The binder, an antibody Fv, covers a surface of a carbohydrate-binding protein made mostly of aspartate-rich loops, together with a tyrosine and a neighbouring strand's tryptophan. All structures and binding effects here are computed by evaluating modelled interfaces, and none is measured.

Target sequence: MSHYRSNYALVEFGELLADREGALDVPWATFAGDESTEQTFEVPVDGAVDGYVTVQALDVDAYGHEILVNGDPLSGFDIPPASGWQSWMDVMTGATLHEGENTIQVRRDTDSRDAFVVGTVRVNWREPVA

Starting binder: VH: QVQLQESGPGLVAPSQSLSITCTVSGFSLTDYIVNWVRQPPGKGLEWLGMILGNGYTRYNSALKSRLSISKDNSKSQVFLKMNSLHTDDTARYYCARMKSSYLDYWGQGTTLTVSS VL: DIVLTQSPASLSASVGETVTITCRASGNIKWLLAWYQQKQGKSPQLLVYYADKLKDGVPSRFSGSGSGTQYSLKINSLQPEDFGSYYCQHAKVLPWTFGGGTKLEIK

This is the structural model for those sequences.
Amino acid sequence: MSHYRSNYALVEFGELLADREGALDVPWATFAGDESTEQTFEVPVDGAVDGYVTVQALDVDAYGHEILVNGDPLSGFDIPPASGWQSWMDVMTGATLHEGENTIQVRRDTDSRDAFVVGTVRVNWREPVA
Amino acid sequence: QVQLQESGPGLVAPSQSLSITCTVSGFSLTDYIVNWVRQPPGKGLEWLGMILGNGYTRYNSALKSRLSISKDNSKSQVFLKMNSLHTDDTARYYCARMKSSYLDYWGQGTTLTVSS
Amino acid sequence: DIVLTQSPASLSASVGETVTITCRASGNIKWLLAWYQQKQGKSPQLLVYYADKLKDGVPSRFSGSGSGTQYSLKINSLQPEDFGSYYCQHAKVLPWTFGGGTKLEIK
């Protein structure tokens, strides 16, 4: 345990997830439809553990949206409904970080008619120190 | 196979406390939100609260001062505690799994009677 | 709290008829509404979520509709197994609330 350090990556989305362009009055956000762009981030060493995410989101109406890390939806992840901006932290369960390039993407529950913006996402982990 | 089962004391005196256990199988409590709902005899349904996969709780504000929800992930158990019972708390108590914002699997319920 | 008013409170109908149950919300719940069926002595079962999405395994004779403050559950070609109580529930803001129920009796 004394051989681990904290690290992080920031990912900027600024994307509206919705079933139609203009579903929210957010001209500053890029319309993405049902899935955000797939963003990348670097993990500098192998053996990352204790991952979690912090999600900035605007105007979430429904549970059931997903965040995918390396193509795998996080297990048990949910952005709780809230009016306006929120910051929500949840443990990264069901996905593994690996050395080098990792991916992150947000997916709207397409059964819902929800429309929300994903702002900045921070990915945190602990990594070995040589 | 998803299953939920409630167990509780059945009969409790007024002013005492209630503890009901929901034991789940077929899914992990870290993966799903579990809700508590009650139904007085011959009446409709009342949402009590929920516990999220990460352990955060939300409560019906009308009952928040008397109500506590907790869980033990390793035992696959969710706990409902309610203090200062009244005869109005007589009801069938359900735990239910949430998917999206709706309750897709329910336990069979356990009846609580509050009577002196 | 958002109040859901169901009508009718009770309803008698014959096998083969079409019935409609309504749910009116005291505030805009957009599309965040579910319908549950509860047979005598049993737990509720989810039928419809997000106003008009049918849960897997629910017969297609059930359908939901509505938006805003007005919602309906329609049962086409009523079957004997459809009798029981029906509840709407919103998920717009906490606390979630249920309608008062509609008891459907088969004649």

Binder residues are marked heavy or light and numbered sequentially along each chain, not by an antibody scheme. Unmarked residues are the target's. At the start, heavy I33, heavy M50, heavy M98 and light W96 surround Y63, while heavy L52 and heavy Y56 lie against W88. The light chain also covers D61, A62 and the loop from D109 to D114. Each trial alters the template, meaning the best design so far.

Relative to the template, is heavy L52Y/N54G/R58Y/S100A a tighter or a looser binder?

Prediction: Looser, so the template stays. In CDR-H2, heavy Y52 keeps the leucine's contact with W88 and adds packing and a hydrogen bond to Y63, while heavy positions 54 and 58 give up only glancing contacts. In CDR-H3, heavy A100 lacks the hydroxyl that bonds to D109, and elsewhere heavy I33 leaves Y63. The losses may outweigh the gain, but no single replacement can be blamed.

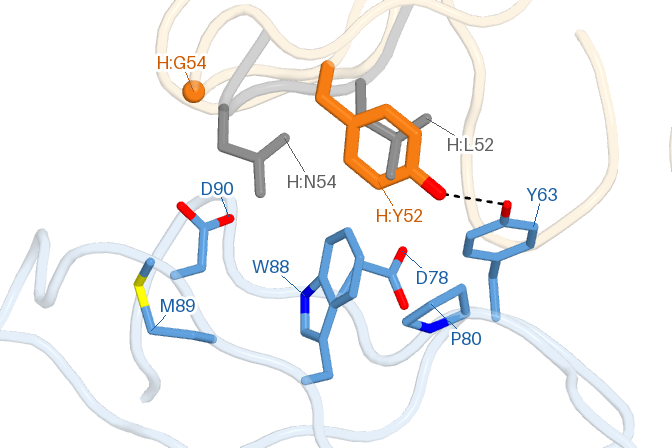
Heavy L52Y/N54G near Y63, W88 and D90, with old side chains gray, new ones orange and target residues blue. These views use one predicted model apiece and draw its polar contacts as dashes; only those that persist from model to model count as bonds in the text.

Can heavy S101M be regarded as beneficial for engaging the target?

Prediction: No, it is detrimental. This CDR-H3 serine hydrogen-bonds to the Y63 backbone, whereas methionine rests against A62, Y63 and P81. Contacts appear at G76 and D90, but heavy L52 leaves W88, light W31 leaves A62, and light Y50 loses its own bond to the Y63 backbone. A small polar side chain seems to suit this spot better.

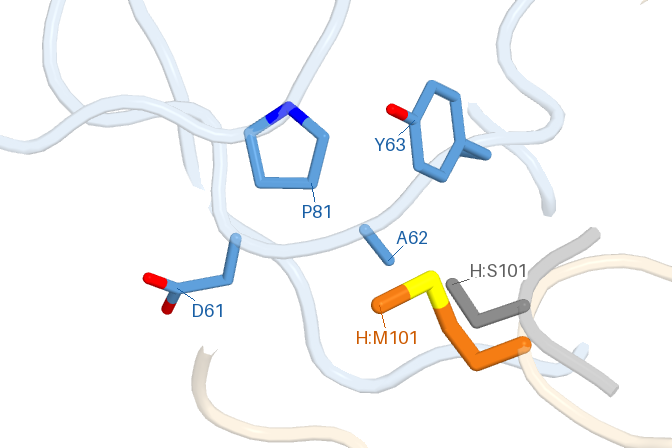
Heavy S101M beside A62, Y63 and P81.

Would light Y50L/K92R bind the target any differently from the template?

Prediction: Yes, far more weakly. Light Y50, in CDR-L2, lies against A62, D111 and S112 and hydrogen-bonds to D109 and the Y63 backbone. Leucine keeps only S112, and light Y49 loses its bond to D111. Light R92 in CDR-L3 gains a salt bridge to D61, but the gains apparently cannot compensate.

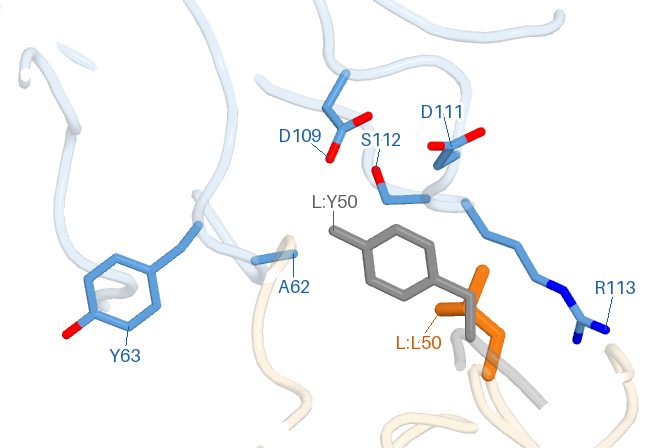
Light Y50L among A62, Y63, D109, D111 and S112.

What is the effect on affinity of heavy D31S/S101G with light W31Y/K55A?

Prediction: Affinity decreases greatly. Heavy G101 loses the bond to the Y63 backbone. In CDR-L1, light Y31 gives up the tryptophan's packing against A62 and D114, though it bonds to the backbone of R113 and D114. Heavy S31 trades a hydrogen bond to S75 for packing there and a backbone bond to G76, and light position 55 has no steady contact either way. The smaller side chains may fill the interface less well, but their effects cannot be separated.

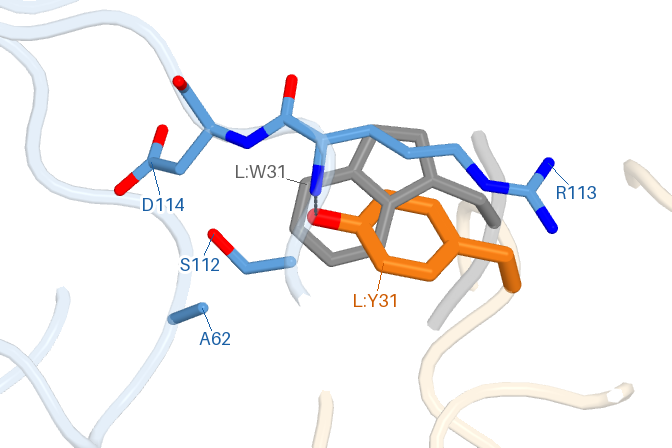
Light W31Y beside A62, S112, R113 and D114.

Does heavy Y56L with light Y49I raise, lower or preserve binding?

Prediction: It lowers it. Heavy L56 still meets W88, but isoleucine at light framework position 49 loses the tyrosine's packing and hydrogen bond with D111. Light K53 also leaves D111, and light Y50 loses its bond to Y63. A poorer hold on D111 is a plausible cause, although either replacement may contribute.

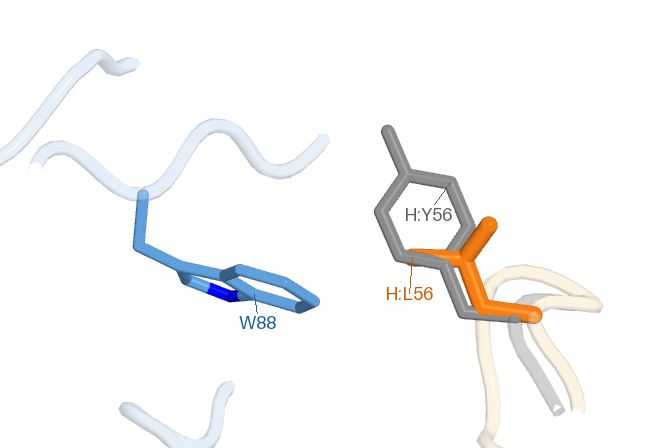
Heavy Y56L next to W88.

Is the light Y50H variant a tighter or a looser binder than the template?

Prediction: Looser. Histidine keeps S112 and makes backbone-mediated bonds with D111 and R113, but drops the tyrosine's contacts with A62, Y63 and D109. Light Y49 also lets go of D111. The smaller ring probably cannot span both target loops.

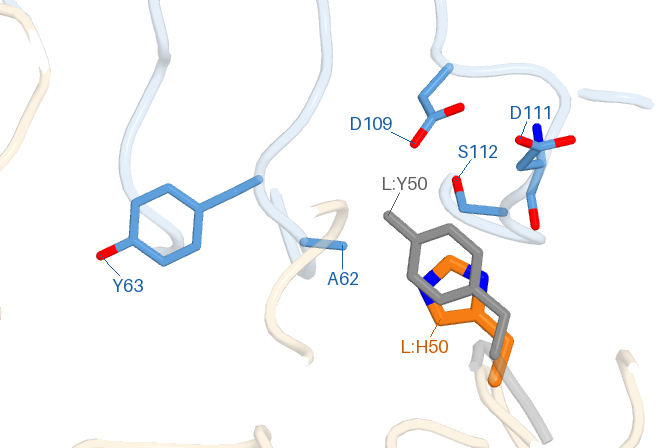
Light Y50H with A62, Y63, D109, D111 and S112.

Does heavy G53S benefit engagement of the target?

Prediction: Yes, it is beneficial, and this variant becomes the template. The CDR-H2 glycine has no lasting contact, whereas serine settles against G76, and neighbouring heavy N54 now packs against D90. Because G76 has no side chain, it likely leaves room for a small residue to approach the backbone.

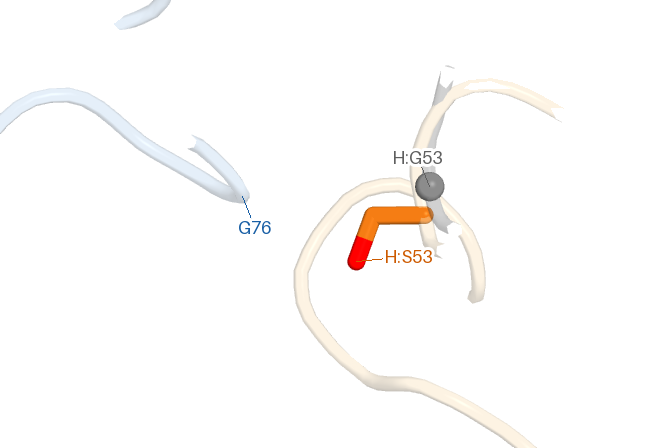
Heavy G53S next to G76.

Would heavy M98W with light D52Y bind any differently from the new template?

Prediction: Yes, far more weakly. In the template, heavy M98 of CDR-H3 touches Y63, and light D52 of CDR-L2 forms a salt bridge with R113. The variant cannot be placed reliably on the target, so its contacts are unknown. Crowding at Y63 and loss of the charge pair are both possible causes.

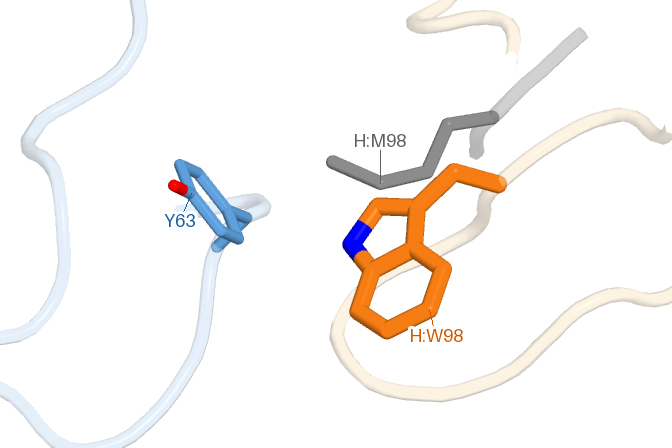
Heavy M98W beside Y63.

How does heavy D31N/S100T with light D52A/K53Y affect affinity?

Prediction: Affinity falls sharply. The heavy replacements lose hydrogen bonds to S75 and D109. Light A52 cannot pair with R113, and light Y53 only grazes D111, where the lysine packs. Removing charges that complement this loop may matter, but all four contacts weaken together.

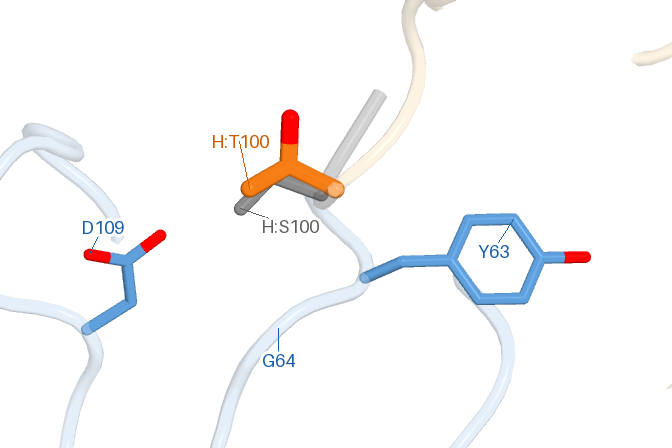
Heavy S100T near Y63, G64 and D109.

Is binding raised, lowered or preserved by light Y50T?

Prediction: It is lowered. Threonine merely brushes D111, S112 and R113, and light Y49 and light K53 each lose a contact with D111. New interactions, including a salt bridge from heavy K99 to D111, do not make up the difference. A hydroxyl seems insufficient without the ring's reach and surface.

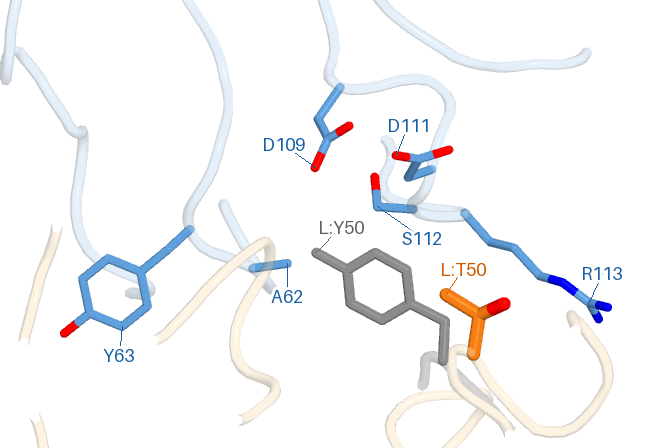
Light Y50T among A62, D109, D111, S112 and R113.

Does light L50 in place of tyrosine, that is, light Y50L alone, make a tighter or a looser binder?

Prediction: Much looser. No dependable bound structure emerges, so new contacts cannot be read. The replacement is costly even without light K92R, presumably because leucine offers neither the flat ring nor the hydroxyl.

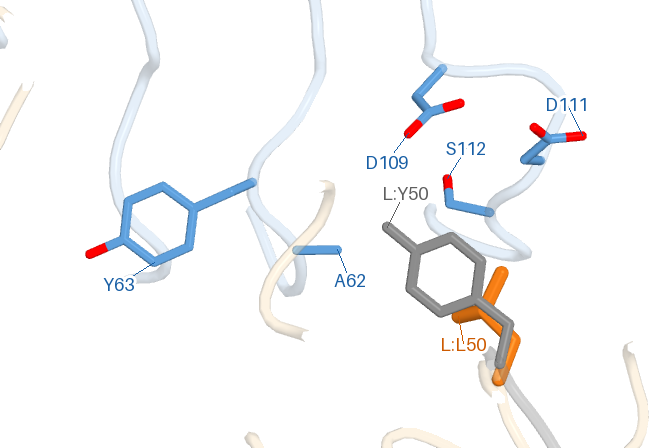
Light Y50L with A62, Y63, D109, D111 and S112.

Can heavy D31L/M98Y be considered beneficial for binding?

Prediction: No, it is strongly detrimental. The original residues bond to S75 and touch Y63, respectively, but the variant's placement is too uncertain to compare contacts. Like the tryptophan trial, this suggests limited room at heavy position 98, though neither trial isolates that replacement.

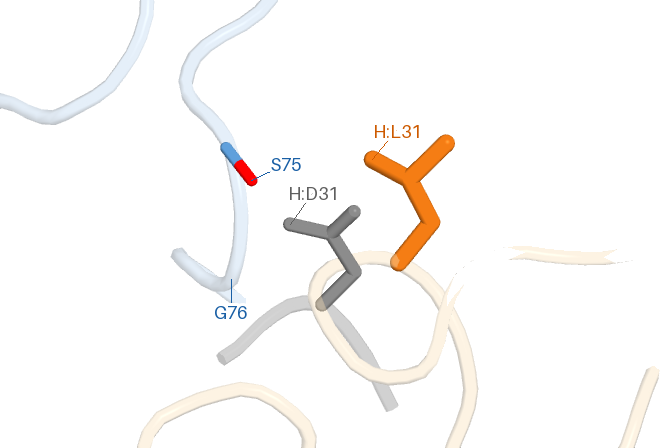
Heavy D31L near S75 and G76.

Would heavy L52F/M98L change how the binder holds the target?

Prediction: Yes, it binds more strongly, and both replacements join the template. Heavy F52 keeps W88 and also reaches Y63 and P80, while heavy L98 preserves the contact with Y63. Heavy N54 gains a bond to the M89 backbone, although light Y50 loses its bond to D109. The ring's wider packing is a likely contributor, but the credit belongs to the pair.

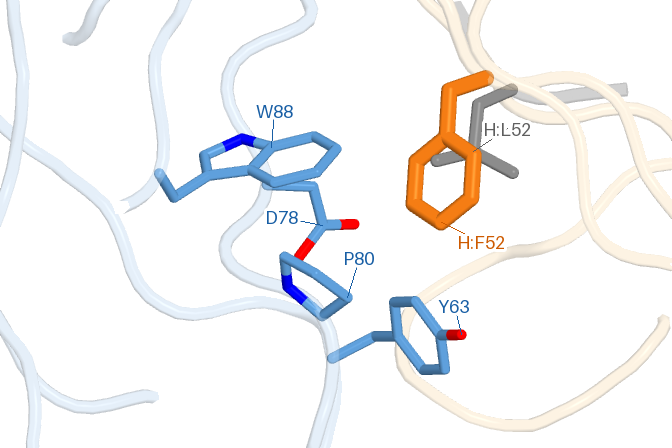
Heavy L52F among Y63, D78, P80 and W88.

What does heavy F52Y/R58Q/Y102T with light A91S do to affinity?

Prediction: Affinity increases, and all four replacements are carried forward. Heavy Y52 retains the ring's packing and adds a hydrogen bond to Y63. Heavy position 58 and light position 91 only skim the target before and after, and heavy position 102 makes no steady contact. Bonds from heavy D31 to S75, heavy S100 to D109 and light Y50 to Y63 disappear. The new hydroxyl may help, but heavy Y52 also appears in the unfavorable first trial, so its companions evidently matter.

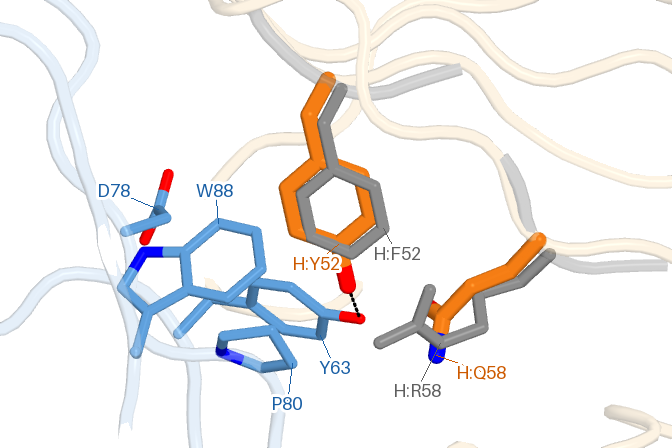
Heavy F52Y/R58Q with Y63, D78, P80 and W88.

Does heavy Y56S raise, lower or preserve binding to the target?

Prediction: It lowers it greatly. Serine hardly reaches W88, against which the tyrosine packs. Contacts with D78, D90 and D61 are also lost elsewhere, although light Y50 regains its bonds to Y63 and D109. The broad indole of W88 appears to need a sizeable partner.

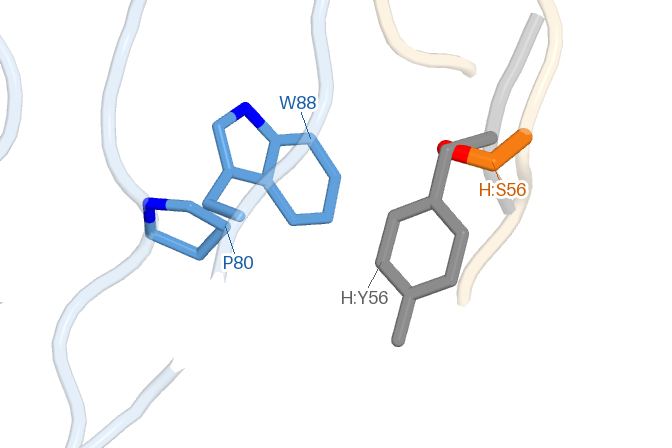
Heavy Y56S near P80 and W88.

Compared with the template, is light Y50R a tighter or a looser binder?

Prediction: Far looser. Arginine forms salt bridges with D109 and D111 and bonds to the Y63 backbone, yet loses the tyrosine's packing against A62 and D111. Light Y49 loses its bond to D111, and heavy I33 leaves D78. Charged groups pay to shed water, so the new pairs may be worth less than the ring's fit.

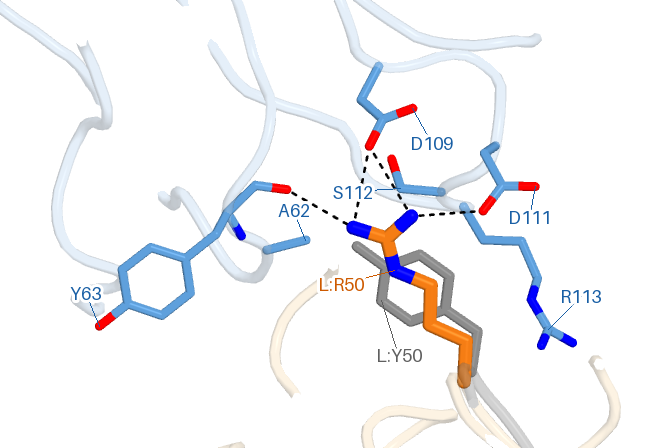
Light Y50R among A62, Y63, D109, D111 and S112.

The best design overall carries heavy L52Y/G53S/R58Q/M98L/Y102T and light A91S. It is predicted to bind far better than the start, and its interface is modelled with confidence.

Final binder: VH: QVQLQESGPGLVAPSQSLSITCTVSGFSLTDYIVNWVRQPPGKGLEWLGMIYSNGYTQYNSALKSRLSISKDNSKSQVFLKMNSLHTDDTARYYCARLKSSTLDYWGQGTTLTVSS VL: DIVLTQSPASLSASVGETVTITCRASGNIKWLLAWYQQKQGKSPQLLVYYADKLKDGVPSRFSGSGSGTQYSLKINSLQPEDFGSYYCQHSKVLPWTFGGGTKLEIK

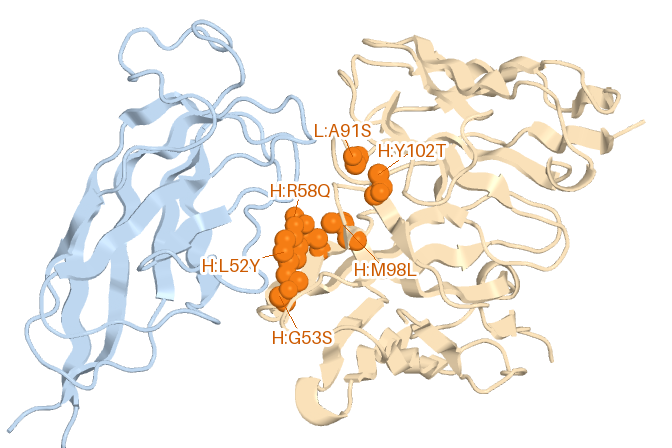
The whole final complex, with the target pale blue, the binder pale orange and side chains that differ from the start as orange spheres.

On the heavy side, the predictions favor close packing around Y63, P80 and W88. That means an aromatic ring at heavy 52, a large side chain such as tyrosine at heavy 56, and leucine or methionine at heavy 98, although the replacements at heavy 52 and heavy 98 are only tested in combinations. Small polar residues suit the places where the target offers backbone: heavy S53 at G76, heavy N54 at M89 and heavy S101 at Y63.

On the light side, they most clearly favor light Y50, which outperforms leucine, histidine, threonine and arginine. Combined trials also support keeping light W31 across A62 and S112 to D114, light Y49 and light K53 at D111, and light D52 opposite R113. They disfavor shrinking heavy Y56 to serine, placing methionine at heavy 101, trading the light Y50 ring for salt bridges and, less certainly, putting bulky aromatics at heavy 98.